# Shaping a Nanobody to a Greasy Helix Ringed by Charge

Some protein surfaces offer a binder two problems at once. Here a helix presents acidic side chains next to greasy ones, while neighbouring strands and loops add charged and polar groups. A binder must cover the greasy part without leaving the charges unanswered.

The target is a STAS/SEC14 domain-containing protein from *Sphingomonas*, and the binder is a nanobody. All structures here are computed, and whether a swap helps, hurts or leaves binding unchanged was likewise judged by computation, not by experiment.

Target: MIAPTYFIEPDAANEFLRLTLTGDWDVAISQRFAADVARTLREMIGQGARPGHLRTLIDMRRKSLLPQNAAAEFAKMVRPDSPSKRIAMLVSGAIHRLQARRMSGERHQVFGSEEAAMAWLMDPSAPPRVFDMAAASAG

Starting nanobody: EVQLVESGGGLVQTGGSLRLSCTASGSISRFMFMGWYRQVPGTQYELVAGIFSSGRANYEDSVKGRFTISRDNAKNTLYLQMNSLKPEDTGMYYCAGYRRSSGRFSWGQGTQVTVSS

Predicted complex (target, then binder):
Amino acid sequence: MIAPTYFIEPDAANEFLRLTLTGDWDVAISQRFAADVARTLREMIGQGARPGHLRTLIDMRRKSLLPQNAAAEFAKMVRPDSPSKRIAMLVSGAIHRLQARRMSGERHQVFGSEEAAMAWLMDPSAPPRVFDMAAASAG
Amino acid sequence: EVQLVESGGGLVQTGGSLRLSCTASGSISRFMFMGWYRQVPGTQYELVAGIFSSGRANYEDSVKGRFTISRDNAKNTLYLQMNSLKPEDTGMYYCAGYRRSSGRFSWGQGTQVTVSS
Repeated sequence: MIAPTYFIEPDAANEFLRLTLTGDWDVAISQRFAADVARTLREMIGQGARPGHLRTLIDMRRKSLLPQNAAAEFAKMVRPDSPSKRIAMLVSGAIHRLQARRMSGERHQVFGSEEAAMAWLMDPSAPPRVFDMAAASAG
Repeated sequence: EVQLVESGGGLVQTGGSLRLSCTASGSISRFMFMGWYRQVPGTQYELVAGIFSSGRANYEDSVKGRFTISRDNAKNTLYLQMNSLKPEDTGMYYCAGYRRSSGRFSWGQGTQVTVSS
């Protein structure tokens, strides 16, 4: 059994965020992870990273399947209103890919290979998001 | 630990050309992705051109047709040929590589490119 943990590795100047998720998570670690990512994103923006321009790699190759409650907390992070223009989810195993597909959208893709994920993420022509947070703040 | 060192920057007039080099202290075949980034002081780094271990290259729209990225594995060197330079291309150019083994980027110190009118 791999101990549940995560690593959050920002590179604000590069507008790149790497998240490594390991082990079997309960709701508590899922909530801590979501809070830590939200704080990291705010810090990156405070350092000059542009909302809607981030490239995010989520390495889930050593992650067990998410329980239902933990999946909801994780889903908040990959929502379309996040500051990431592209989010690549790196997974292993067919069952894990099926779970990740339920979370996939136009800006979120699932990959079985780190090279494929990076090829998709590091496309210089990928358009940024322009209107991430304006609707939520309504004024 | 692989070190990256850029060279070839300088002052050039609009319409001119420069060739940037990025030499690695170790094998560049260890990088899944290598790229050239540029920064105007006070701004963020912009990925200008990238090349993968497969040889596939991608470019920012504003440099397509003018810039060419290439790599020479035998010399452990990444190149950026910059033609038809414009004042908007002025900036500090950085070489970066995404290392398979660590999942992290290695960065050079940068080389200045200044394009005068």

Residues are counted straight along each chain, not by an antibody numbering scheme. On the target, E114, E115, M118, A119 and M122 form the helical part of the site, flanked by E9, F16 and R18 on strands and by N14, R50 and P124 in loops. In the starting model, the binder's M32, F33, F52 and F105 covered the helix, Y98 hydrogen-bonded to R18 and E114, and R104 formed a salt bridge with E9.

Each variant was compared with the template, the best design so far. It became the new template only if predicted to bind better; otherwise its swaps were dropped.

## M32→N and Y98→N

Swapping M32 in CDR1 and Y98 in CDR3 to asparagine was predicted to weaken binding severely. In the template, M32 lay against the target's E114, E115 and M118, while Y98 touched E114 and M118 and hydrogen-bonded to R18 and E114. The variant gave no trustworthy placement. Asparagine is smaller and more polar than either original, so lost greasy cover is a likely cause, though the two swaps cannot be separated.

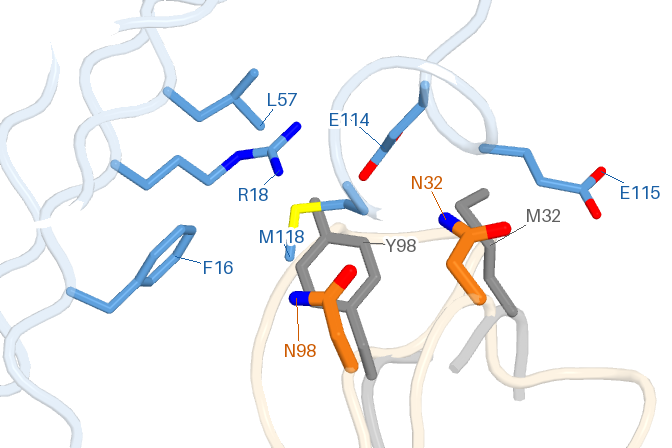
M32→N and Y98→N, with the old side chains gray, the new ones orange and target residues including R18, E114 and M118 blue. Each close-up shows one of several predicted models, with close polar atoms joined by dashes; the description keeps to bonds found in a majority of the models.

## F52→V and G103→A

With F52 in CDR2 cut to valine and G103 in CDR3 extended to alanine, the variant was predicted to strengthen binding, and both swaps entered the template. V52 kept the contact with the target's A119 but lost the one with M118. A103 now rested against E9, where glycine had made only marginal contact with R18 and E114. Valine's smaller bulk may suit the helix, but the gain belongs to the pair.

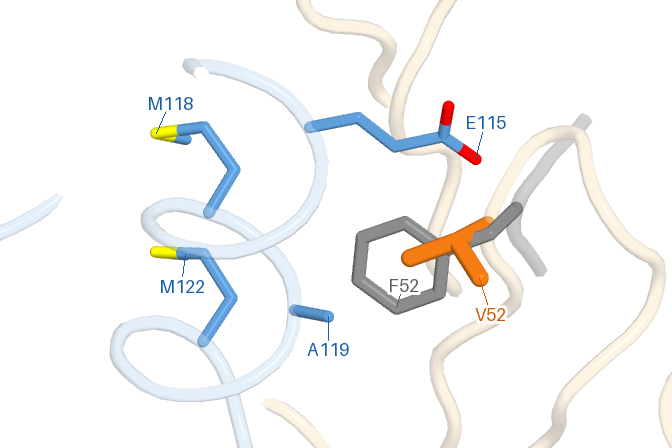
F52→V beside the target's E115, M118, A119 and M122.

## Y98→F and F105→L

Y98 became phenylalanine and F105 became leucine, both in CDR3, and the modelled interface deteriorated drastically. Y98 had hydrogen-bonded to the target's R18 and E114; F105 had covered N14, F16 and M122. No reliable pose emerged. The first swap removes a hydroxyl and the second an aromatic ring, and either loss could matter.

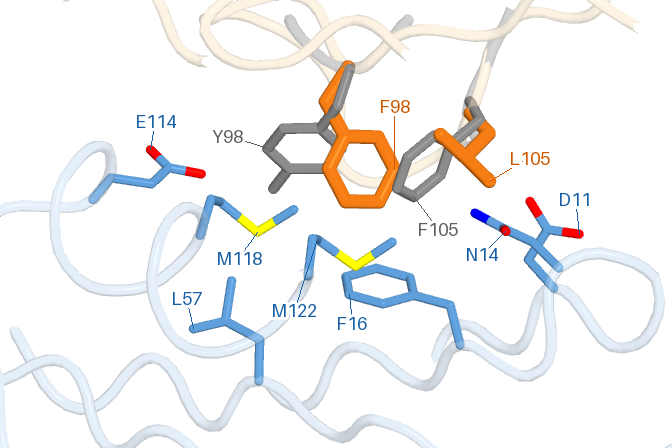
Y98→F and F105→L laid onto the earlier design's pose, near the target's F16, E114, M118 and M122.

## R30→S, V52→F, S102→A and A103→G

This variant combined R30→S in CDR1, V52→F in CDR2, and S102→A and A103→G in CDR3. It was predicted to weaken binding. F52 regained the target's M118 while keeping A119, but G103 only grazed E9 and R18. Position 30 touched nothing before or after, and position 102 made only fleeting contact. The extra aromatic contact evidently did not offset the rest, but no single swap can be blamed.

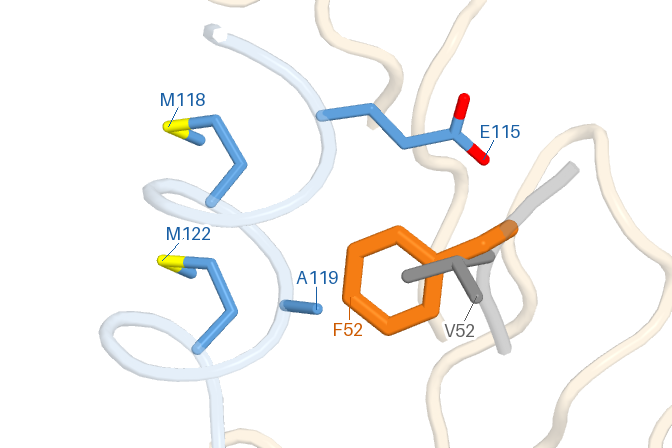
V52→F beside the target's E115, M118, A119 and M122.

## M32→R

Replacing M32 with arginine, on its own, was predicted to weaken binding. Methionine had touched the target's E114 and M118; arginine formed a salt bridge with E114 but lost M118. Nearby, V52 and S54 gained contacts with E115. A plausible reading is that a long, charged chain is costly to bury at this partly greasy spot, even opposite an acid.

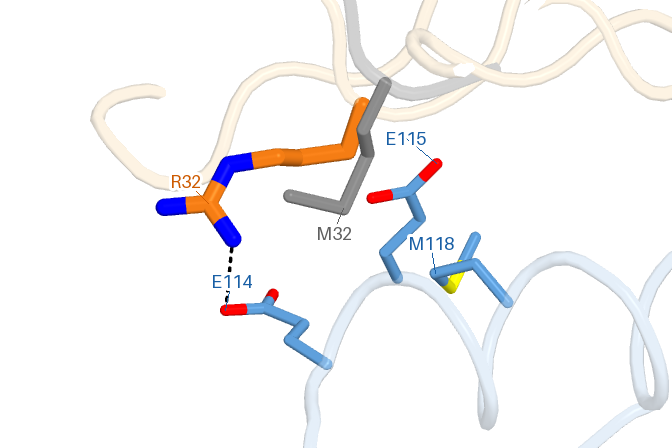
M32→R beside the target's E114, E115 and M118.

## Y59→F

Taking the hydroxyl off Y59 in CDR2 left predicted binding about level, and the template kept its tyrosine. Both side chains only brushed the target's P124 and S125. With so little contact at stake, the hydroxyl probably contributed little.

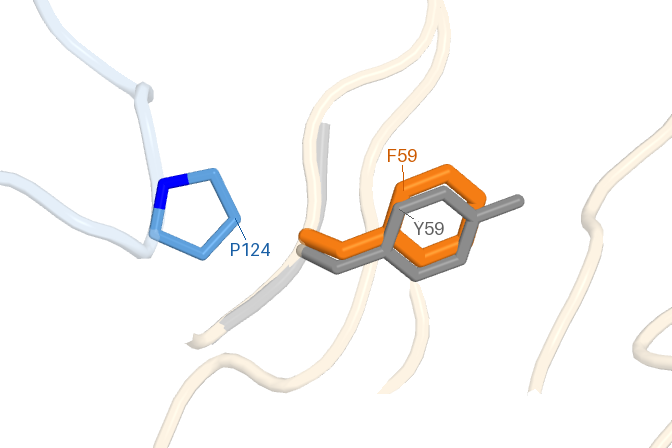
Y59→F near the target's P124.

## M32→L

Exchanging M32 for leucine was predicted to strengthen binding, so L32 joined the template. Leucine touched the target's E114 and E115, where methionine had touched E114 and M118. Y98 gained contact with E114 and the backbone of S102 hydrogen-bonded to R18, while F105 lost N14. Leucine stays greasy but is shorter and branched, which may suit this spot better.

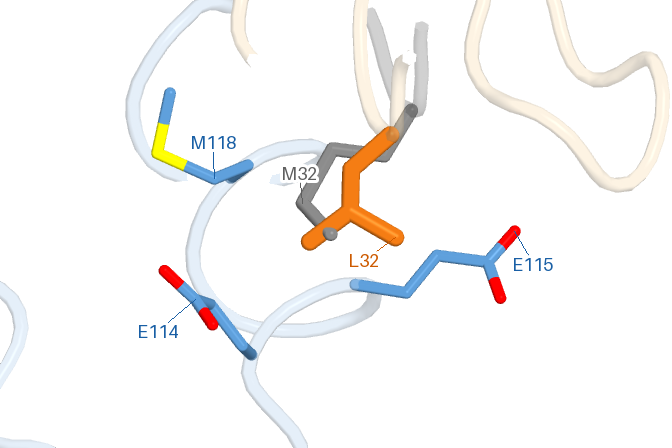
M32→L beside the target's E114, E115 and M118.

## R30→S, L32→I, N58→I and S102→T

Four swaps came together: R30→S and L32→I in CDR1, N58→I in CDR2 and S102→T in CDR3. The modelled interface improved, and all four were carried forward. I32 kept the target's E114 and E115 and added M118. At position 58, isoleucine exchanged contact with D123 for M122 while holding P124, a greasier match. S30 and T102 had no steady contact. Y37 lost its hydrogen bond to N14, so the gain was not free, and it cannot be assigned to one swap.

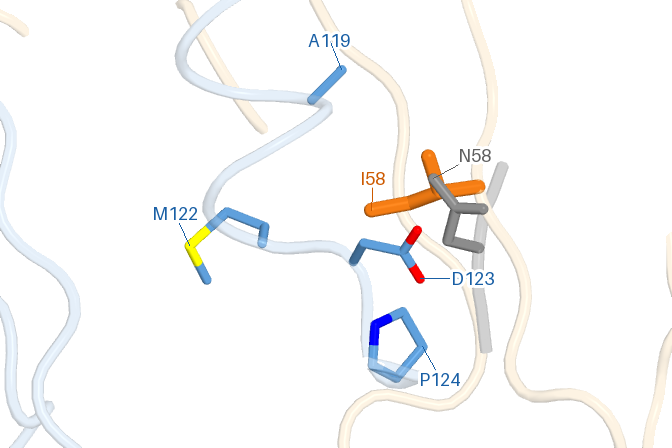
N58→I beside the target's A119, M122, D123 and P124.

## I32→R, F33→M, R100→Q and F105→L

This variant joined I32→R and F33→M in CDR1 to R100→Q and F105→L in CDR3, and it was predicted to bind far more weakly. In the template, I32 and F33 covered the helix, R100 formed a salt bridge with the target's E114, and F105 touched N14, F16 and M122. No dependable pose survived. Glutamine cannot replace arginine's charge, but with four swaps that is only one possible cause.

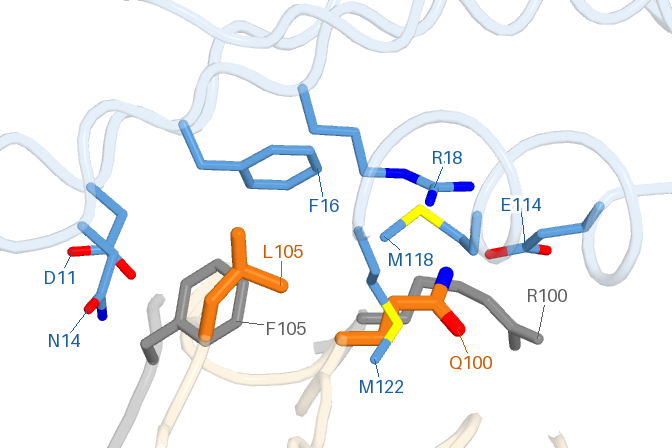
R100→Q and F105→L near the target's F16, R18, E114 and M122.

## S30→R and T102→S

Returning S30 to arginine and T102 to serine made the predicted interface much worse. Neither position touched the target steadily in either form. Elsewhere, E46 gained a salt bridge with the target's R50, while V52 lost M118 and S54 lost E115. The contacts do not account for so large a drop.

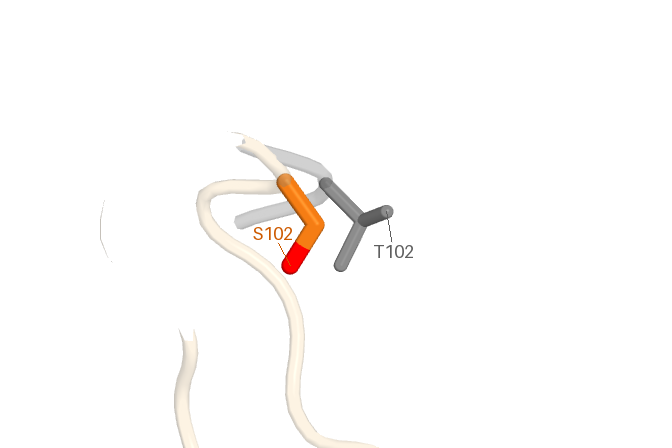
T102→S, with no target residue close enough to be drawn.

## V52→F and R104→K

V52→F in CDR2, paired with R104→K in CDR3, was predicted to weaken binding strongly, and the pose shifted. F52 still touched the target's M118 and A119 and added M122. R104 had hydrogen-bonded to the backbone of P10 and rested on D11; K104 merely grazed E9. Lysine keeps the positive charge but lacks arginine's broad, multi-donor head group, a possible factor alongside the larger ring at 52.

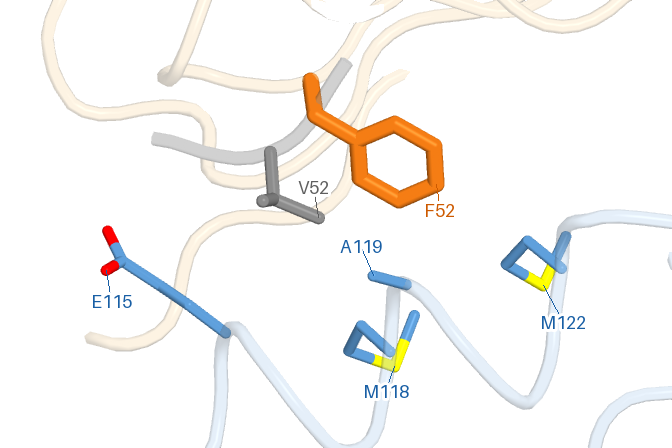
V52→F beside the target's E115, M118, A119 and M122.

## T102→S

Tested alone, T102→S was predicted to weaken binding, though less than when S30→R came with it. Neither side chain had steady contact with the target, and the variant even gained a hydrogen bond from Y98 to R18. The difference is a single methyl group; its benefit may lie within the binder, but the contacts do not show how.

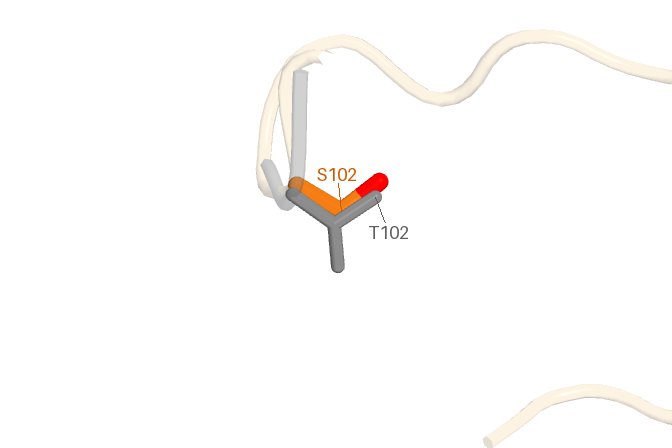
T102→S, with no target residue near enough to be drawn.

## F33→Y, I58→S, Y59→N and F105→S

F33→Y in CDR1, I58→S and Y59→N in CDR2, and F105→S in CDR3 together caused a severe predicted loss and a shifted pose. Y33 kept the target's M118 and M122 and added a hydrogen bond to the backbone of M122. S58, however, only skimmed D123 and P124, and S105 hydrogen-bonded to D11 and N14 but gave up F16 and M122. Small, polar serines probably cover the greasy surface poorly, though the swaps were not separated.

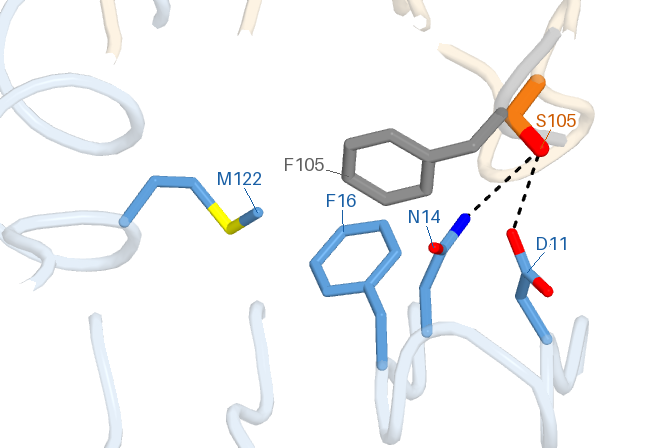
F105→S beside the target's D11, N14, F16 and M122.

## V52→D, S53→R, S54→L and Y59→I

Four CDR2 swaps, V52→D, S53→R, S54→L and Y59→I, were predicted to weaken binding heavily. R53 replaced a hydrogen bond to the target's E115 with a salt bridge, yet D52 barely met A119 and lost E115 and M118, and L54 lost E115. An acidic side chain at 52, facing a greasy and acidic helix, is a likely liability, but its share is unknown.

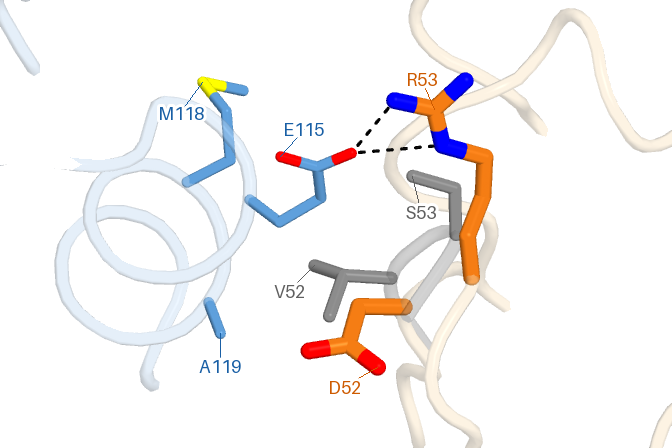
V52→D and S53→R beside the target's E115, M118 and A119.

## A103→G

Trimming A103 back to glycine, alone, was predicted to weaken binding greatly. The contact with the target's E9 shrank to a graze. Y98 gained a hydrogen bond to R18, but I32 and V52 lost M118, and S54 lost E115. Removing one methyl group seems to have loosened more than its own contact.

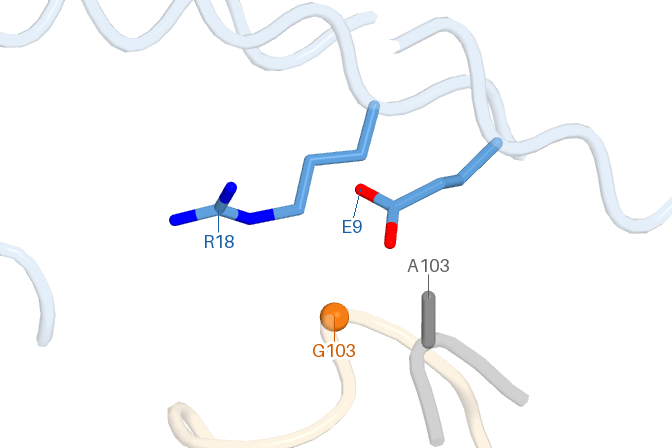
A103→G near the target's E9 and R18.

## S53→D, I58→L, A103→L and F105→A

Combining S53→D and I58→L in CDR2 with A103→L and F105→A in CDR3 brought a large predicted loss and a different pose. L103 landed on the target's A38, L41 and R42, and A105 met D81, away from the original site. D53 lost its partner E115, and L58 scarcely reached G48 and R50. Alanine is too small to fill phenylalanine's place, which may have helped unseat the binder.

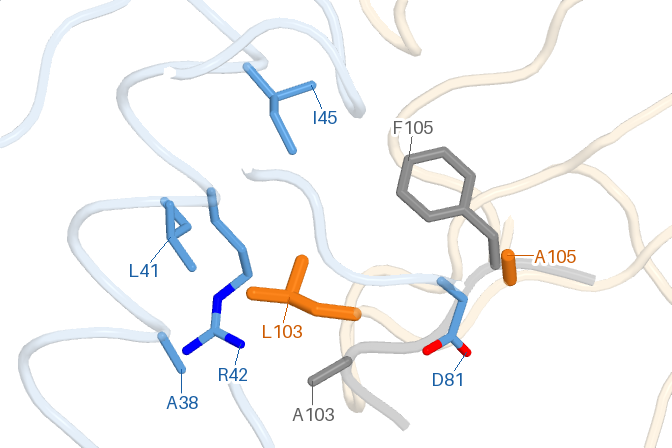
A103→L and F105→A, with the old binder laid onto the new pose, near the target's A38, L41, R42 and D81.

## V52→I and R56→S

V52→I and R56→S, both in CDR2, were together predicted to weaken binding sharply. I52 kept the target's E115 and A119 but lost M118, while S56 lost the contact R56 had made with A119. Serine is much shorter than arginine, which plausibly explains that second loss; how much each swap cost is unresolved.

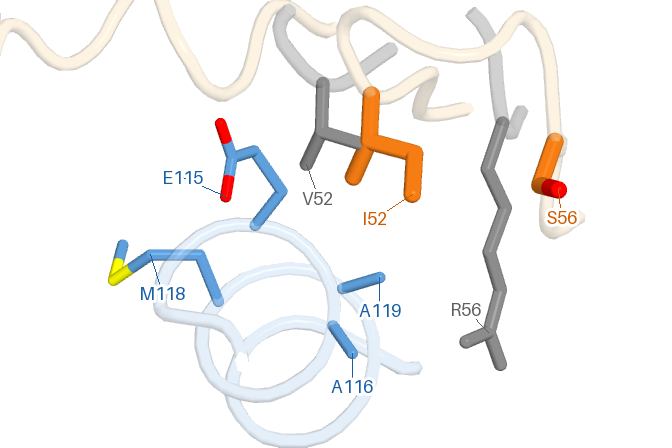
V52→I and R56→S beside the target's E115, M118 and A119.

## F33→M

Swapping F33 for methionine, alone, made the modelled interface deteriorate greatly. M33 still touched the target's M118 and M122, as phenylalanine had. Around it, V52 lost M118, S54 lost E115, and R104 lost its hydrogen bond to the backbone of P10. Methionine is greasy but flexible and lacks an aromatic ring, which may leave the neighbouring contacts less well supported.

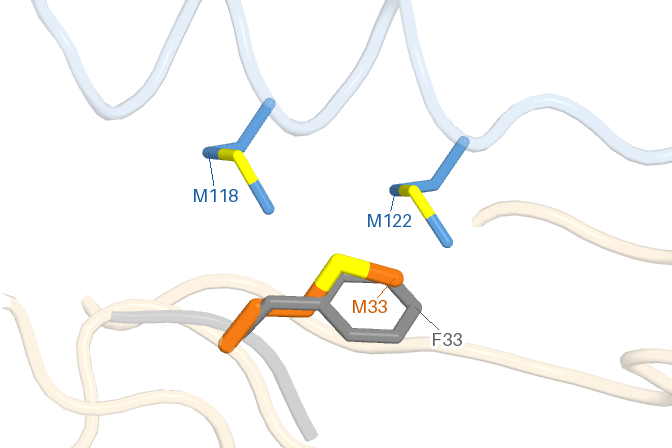
F33→M beside the target's M118 and M122.

## The overall best design

The best design was the template carrying S30, I32, V52, I58, T102 and A103. It was predicted to bind far better than the starting nanobody.

Final nanobody: EVQLVESGGGLVQTGGSLRLSCTASGSISSFIFMGWYRQVPGTQYELVAGIVSSGRAIYEDSVKGRFTISRDNAKNTLYLQMNSLKPEDTGMYYCAGYRRSTARFSWGQGTQVTVSS

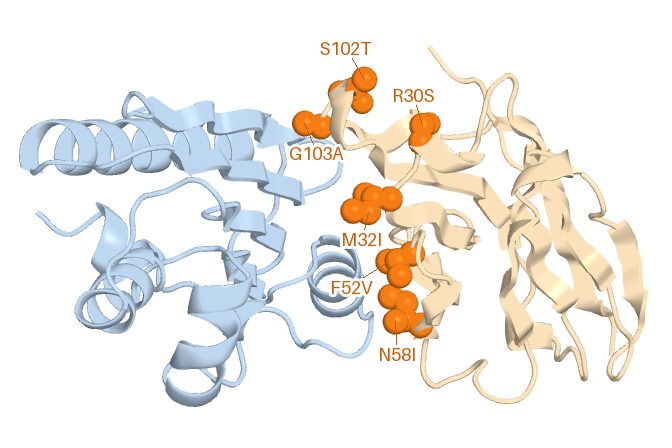
The whole final complex, with the target pale blue, the binder pale orange and the side chains that differ from the start shown as orange spheres.

## What this target wants from a binder

The predictions favor a greasy core over the target's M118, A119 and M122. Position 33 wants phenylalanine: methionine alone was costly. Position 32 favors a branched, greasy side chain; leucine alone helped, isoleucine arrived in an improving group, and arginine alone hurt despite its salt bridge. Valine at 52 and isoleucine at 58 belong to the best design, but their alternatives were tested only in company.

In CDR3, alanine at 103 has firm support, since glycine alone was costly. Threonine at 102 was favored over serine without touching the target. Y98, R100, R104 and F105 together supply aromatic cover and answers to the target's charges. Every variant that changed one of them lost ground, always alongside other swaps, so keeping them is prudent rather than proven. Position 59 tolerated losing its hydroxyl.

What to avoid is charge at 32, and probably small polar groups where greasy cover is needed. Nor should contacts simply be counted: several variants gained hydrogen bonds or salt bridges and were still predicted to bind less well.